# Designing a minibinder against a tRNA wybutosine-synthesis domain-containing protein

Target: MLDRPANKDFWERLLKSLEIMNSFSCRKVIRLTMVKGYNMKNPEGYAKLINIANPDFVELKAYMHVGESRKRLPREAMPFHEDVKEFAEKVSELSGYPYKDEQKESRVVLLARK

Starting binder: QSWEELLREAFREAESGSAPEPPSYTLTADGRIVPSEPAPERGRDEPFVRIDILLFDDDDDDDLSALKFSIYPYTKPQ

Predicted complex (target, then binder):
């Protein structure tokens, strides 16, 4: 890569967004969109983001290969529910957010603040 | 209006319990703010704000990263 200032700015905007979330008391949810072979790694990093924001719930949801996303990502990037659940277990342990529920049809796993 | 201002406004509306329309906005990797369609969601016991994180940190894919927020007003069963 020649230059990464847009990526650095996005990361700073992400962190600021999570700090803003933590500063409010309403019901708060983070959804992590999981893309097999691309971002289902470094669960410690996701746990760190979760703990900055202090949401009530975390959803780990499979990327769905539909619509506009089909132009940029291959079908193989769509995780099975079991892939999402395996990763969610790692994020759950590292974040301290226990497993609460799942919906296999939607390929989503729900974690909740203890 | 900045991304952070839009996000704070969404949280304030959720805290007040008055969110007449569910706003949804996406922040793209290059810093653009675009309106986005909220996911179809059923209400819960109270309004909530959800931040959707799509994050790529590999050099080849980082332009696909995005943040989206949605405010979901409580919709009581009819």
């Amino acid at each position: 890569m020649l230059d990464r200032p847009a990526n650095k700015d996005f990361w700073e905007r992400l962190l600021k967004s999570l700090e803003i979330m933590n500063s409010f008391s309403c019901r708060k949810v983070i959804r992590l969109t999981m893309v097999k072979g691309y971002n289902m790694k470094n669960p410690e990093g996701y746990a760190k983001l979760i703990n900055i924001a202090n949401p009530d719930f975390v959803e780990l949801k499979a990327y769905m290969h539909v619509g506009e996303s089909r132009k940029r990502l291959p079908r193989e990037a769509m995780p099975f529910h079991e892939d999402v659940k395996e990763f969610a277990e790692k994020v759950s342990e590292l974040s301290g957010y226990p497993y609460k529920d799942e919906q296999k049809e939607s390929r989503v796993v729900l974690l909740a603040r203890k | 209006q900045s991304w952070e201002e839009l996000l704070r406004e969404a949280f304030r509306e959720a805290e007040s319990g008055s969110a007449p329309e569910p706003p949804s906005y996406t922040l793209t990797a290059d810093g653009r703010i675009v309106p986005s369609e909220p996911a179809p969601e059923r209400g819960r016991d109270e309004p909530f704000v959800r931040i959707d994180i799509l994050l790529f940190d590999d050099d080849d894919d980082d332009d696909l990263s995005a943040l989206k927020f949605s405010i979901y007003p409580y919709t009581k069963p009819q």

Every structure and outcome here is computed, and none is measured.

## R12->G + L55->F + L67->F

Binder R12 rests on target F24, while L55 and L67 share target F10 and L14. Placed in the starting design, these substitutions shift predicted binding very unfavorably. No reliable pose emerges. Two phenylalanines may crowd the shared patch, or glycine may weaken the helix.

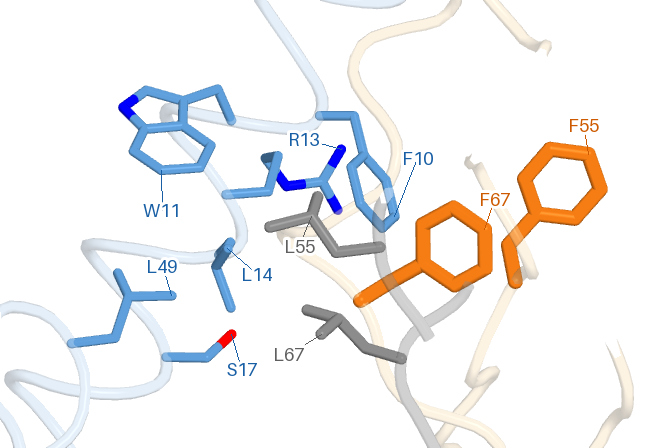
L55->F + L67->F, overlaid on the earlier pose near target F10 and L14, with old side chains gray, new ones orange and target residues blue. Only one of the repeated predictions is pictured each time, with dashes for its possible hydrogen bonds; some don't hold up in repeat predictions, and the text doesn't count them.

## W3->Q + P47->Q + F56->V

Binder W3 hydrogen-bonds to target S17, P47 grazes target R27, and F56 lies against target V35 and Y38. Introducing this trio is expected to lower binding sharply. The complex has no dependable structure, so we can only suspect the loss of two aromatic side chains.

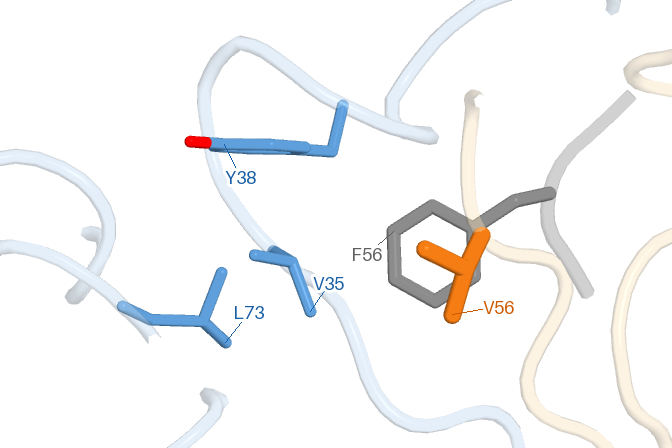
F56->V beside target V35, Y38 and L73.

## D52->F + L64->V + S65->N

Binder D52, L64 and S65 meet the target at R31, the R72/L73 loop and F10, respectively. In this binder, the combination greatly reduces modelled binding. Again the placement is uncertain, leaving no contacts to explain the result.

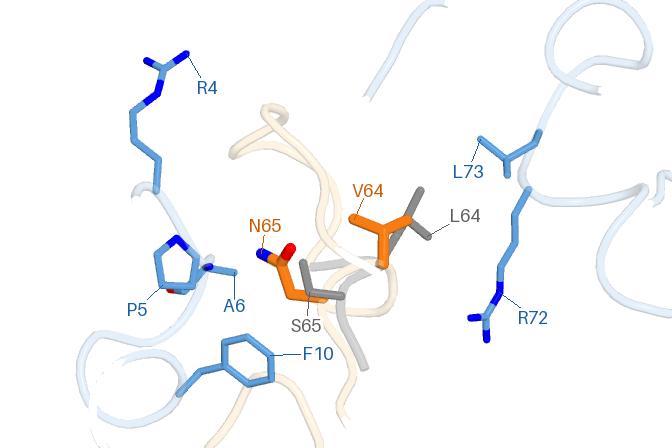
S65->N + L64->V near target F10, R72 and L73.

## I51->V + D52->A + L64->F

The running best is still the starting design. Its I51 pairs with the target's strand and contacts target S17 and M21; D52 meets target R31, and L64 target R72 and L73. The substitutions leave the predicted hold looser. Backbone pairing survives, but valine no longer reaches target S17 and phenylalanine finds no lasting partner, so thinner packing is a plausible cause.

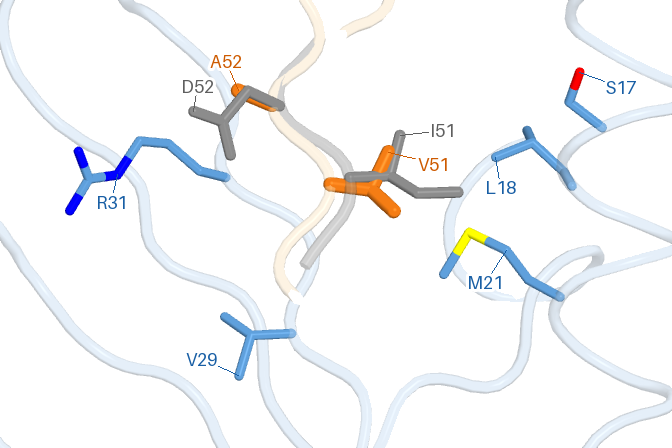
I51->V + D52->A near target S17, M21 and R31.

## E4->D + L54->V + D59->M

Binder E4 forms a salt bridge with target R13, L54 contacts target T33, and D59 brushes target R4. This variant shows essentially unchanged predicted binding and is not kept. The shorter aspartate loses the bridge, valine retains its contact, and methionine meets target Y38 while its backbone bonds to target R4. Gains and losses may cancel.

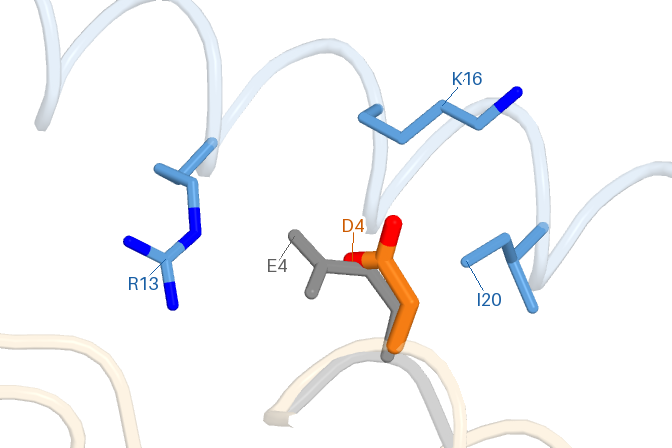
E4->D near target R13, K16 and I20.

## P47->L + I51->M + I53->L

Binder P47 skims target R27. On the pairing strand, I51 contacts target S17 and M21, and I53 target L14 and L32. What follows from changing them is a predicted enhancement, and we carry all three forward.

The backbone bonds persist. Methionine keeps target M21, and L53 adds target I30, perhaps because leucine branches farther from the backbone and fits this hydrophobic patch better. Binder V49 also gains target C26. We cannot credit any one substitution.

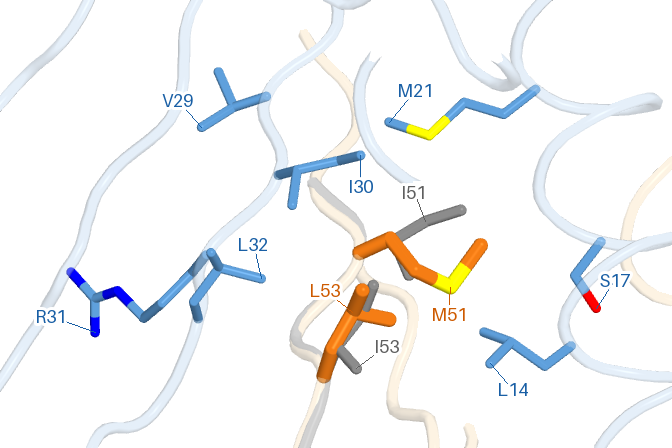
I53->L + I51->M among target L14, M21, I30 and L32.

## E15->W + E46->W + L47->Y

Binder E46 makes a salt bridge with target R27, while E15 and L47 only graze target S25 and R27, respectively. Placed in the new running best, the three aromatics shift predicted binding unfavorably. W15 settles against target F24 and S25, but W46 has no steady contact and binder V49 loses target C26 and K28. Those losses probably outweigh the gain.

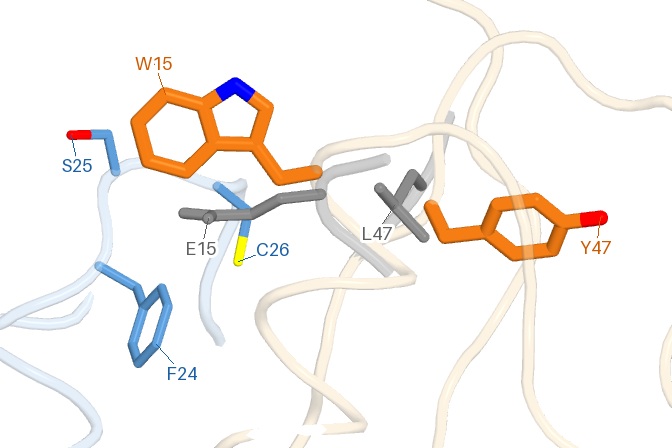
E15->W + L47->Y near target F24, S25 and C26.

## A29->Y + L53->W + D62->S

Binder L53 sits among target L14, I30 and L32; A29 and D62 lightly touch target F10 and N7, respectively. Introducing these substitutions is predicted to lower binding. Tyrosine hydrogen-bonds to target N7 and tryptophan reaches target L18, L49 and I50, yet serine makes no steady contact and the binder shifts. The extra bulk may displace it from a better fit.

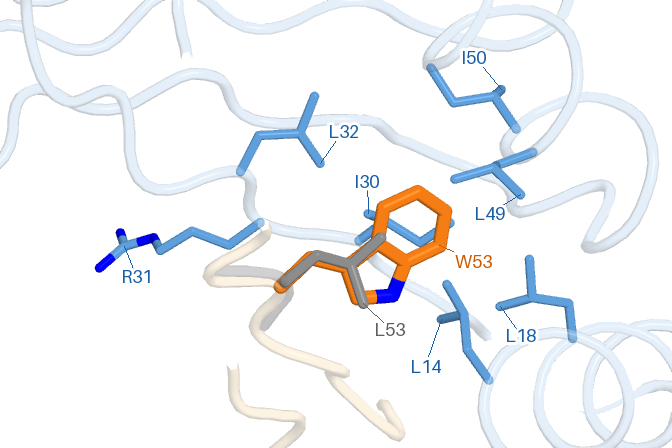
L53->W among target L14, L18, I30, L32, L49 and I50.

## F11->I + E15->A + L64->R

Binder F11 rests on target F24, E15 skims target S25, and L64 contacts target R72 and L73. Here the substitutions reduce computed binding. Isoleucine and arginine keep their partners, and arginine even bonds to the backbone of target R72, while alanine loses touch. The contacts offer no clear explanation.

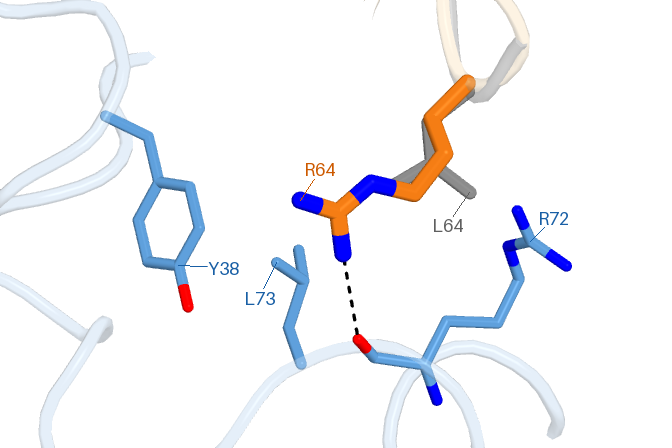
L64->R beside target R72 and L73.

## R8->A + E46->L + L53->N

Binder R8 lies on target I20 near the like-charged K16, E46 pairs with target R27, and L53 occupies the patch around target I30. This set leaves the predicted hold far looser than in the running best. No trustworthy pose results. A polar amide among hydrophobic side chains is a likely liability, and the acid facing target R27 is gone too.

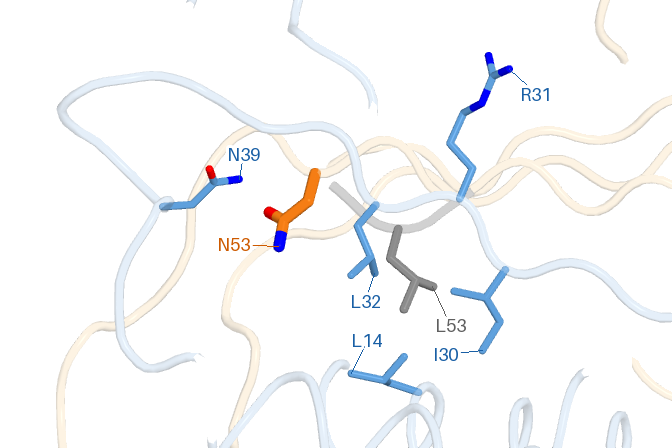
L53->N, overlaid on the earlier pose near target L14, I30 and L32.

## E15->F + A29->V + F56->I

Binder E15 and A29 graze target S25 and F10, respectively, and F56 spans target V35 and Y38. This variant shows much poorer predicted binding. F15 gains target C26, but I56 keeps only target Y38. As with the earlier valine, a smaller branched side chain may cover this site less well than a ring.

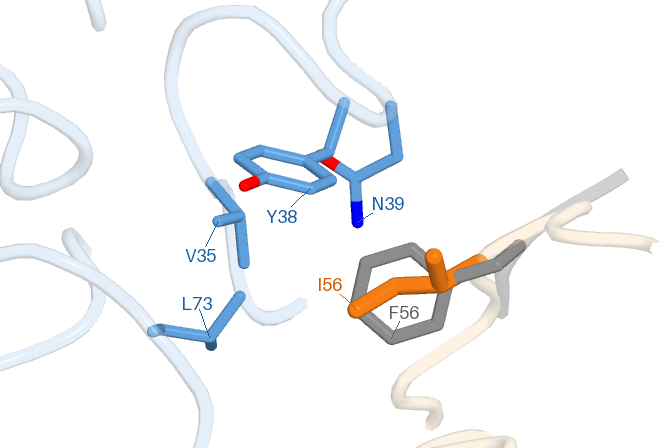
F56->I near target V35 and Y38.

## V49->W + R50->S + S65->I

Binder V49 nestles against target C26 and K28, R50 lies across target V29 and R31, and S65 touches target F10. What follows from replacing them is a large predicted impairment. Tryptophan keeps the backbone bonds but loses the packing, serine hardly reaches the target, and isoleucine has no stable partner. The pose moves, suggesting that strand pairing needs side chains that fit.

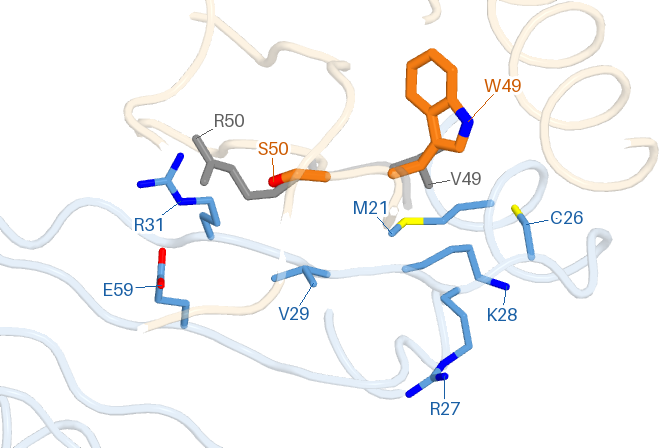
V49->W + R50->S near target C26, K28, V29 and R31.

## T28->F + G31->W + L47->D

Binder T28, G31 and L47 make only glancing contact with target F10, R13 and R27, respectively. In the running best, these substitutions shift modelled binding very unfavorably. Tryptophan reaches target D9 and R13, but the binder moves and its S65 leaves target F10. There may be too little room for the added rings.

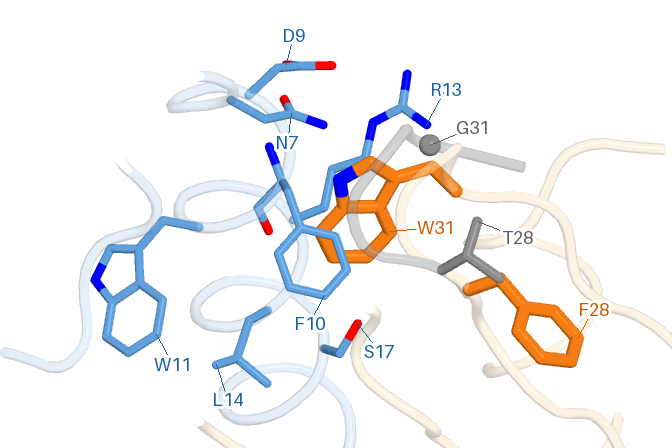
G31->W + T28->F near target D9, F10 and R13.

## L7->F + F48->S + A66->E

Binder L7, on the first helix, contacts target S17 and I20; F48 leans on target R27, and A66 brushes target F10. Introducing this trio is predicted to raise binding, and it becomes the running best.

F7 now spans target I20, M21 and F24, while serine and glutamate make only faint contact. A broad ring on that hydrophobic surface is the likeliest reason, although no variant tests it alone.

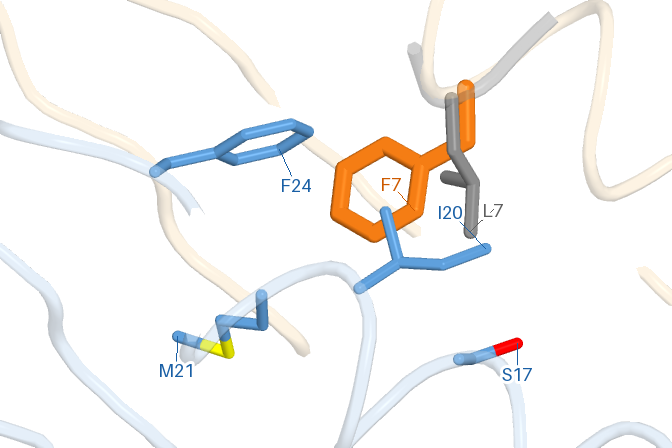
L7->F against target I20, M21 and F24.

## W3->F + R42->E + E46->D

Binder W3 hydrogen-bonds to target S17, R42 has no regular partner, and E46 lies against target R27. In this binder, the substitutions strongly reduce predicted binding. Aspartate forms a salt bridge with target R27, and E42 stays out of contact. Phenylalanine touches target S17 but lacks tryptophan's hydrogen-bonding NH, which may account for part of the drop.

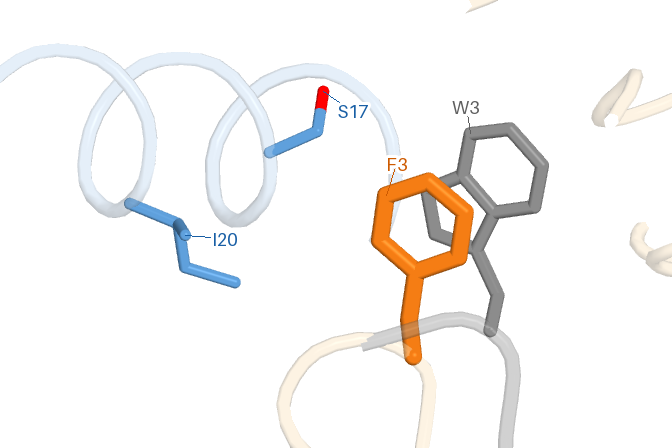
W3->F near target S17 and I20.

## S48->V + L53->I + L67->E

Binder S48 skims target R27, L53 contacts target L14, I30 and L32, and L67 covers target F10 and L14. These substitutions leave the predicted hold much looser. Valine gains target R27 and V29, but isoleucine gives up target I30. Glutamate bonds to target S17 while placing a charge against target F10 and L14, which is probably costly.

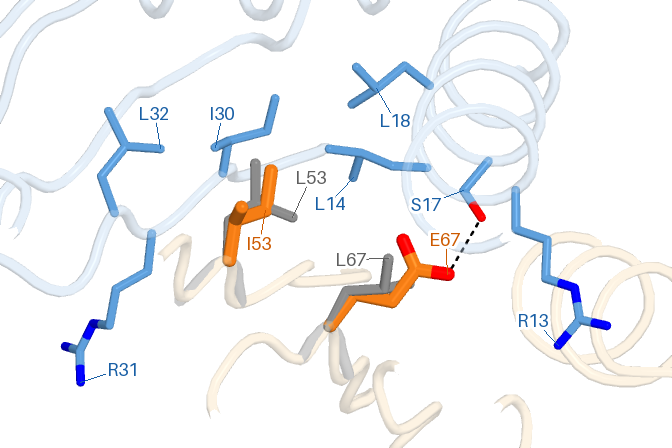
L53->I + L67->E near target L14, S17, I30 and L32.

## What the predictions favor

The best design carries P47->L + I51->M + I53->L and L7->F + F48->S + A66->E. Its modelled interface is confident, and its predicted binding is far better than at the start.

Best design: QSWEELFREAFREAESGSAPEPPSYTLTADGRIVPSEPAPERGRDELSVRMDLLLFDDDDDDDLSELKFSIYPYTKPQ

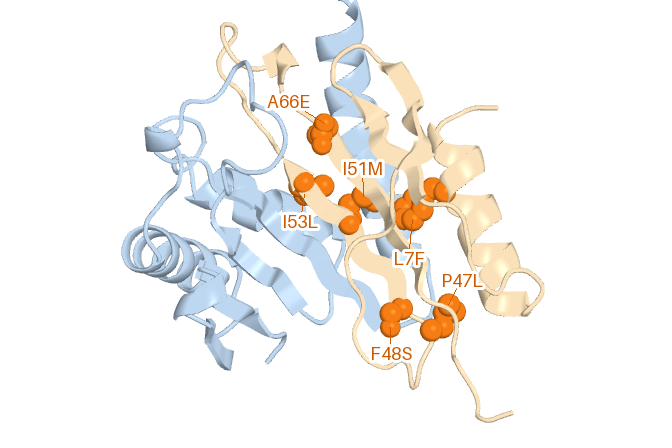
The whole final complex, with the target pale blue, the binder pale orange and side chains that differ from the start as orange spheres.

Because substitutions came in groups, these preferences are inferences. The predictions favor a binder strand whose positions 47, 49, 51 and 53 make backbone bonds along target R27 to T33. Its side chains should be hydrophobic and well fitted: valine at 49 near target C26, methionine at 51 against target M21, and leucine at 53 among target L14, I30 and L32.

Around that strand, they favor phenylalanine at binder 7 over target I20, M21 and F24, tryptophan at 3 bonding to target S17, and leucines at 55 and 67 on target F10 and L14. In the binder's loop, phenylalanine at 56 suits target V35 and Y38, leucine at 64 suits target R72 and L73, and aspartates at 58, 62 and 63 pair with target K41, R4 and R72.

They argue against tryptophan at binder 31, 49 or 53, polar or charged side chains at 53 or 67, and smaller branched residues at 56. A new contact that comes with a displaced binder is not favored.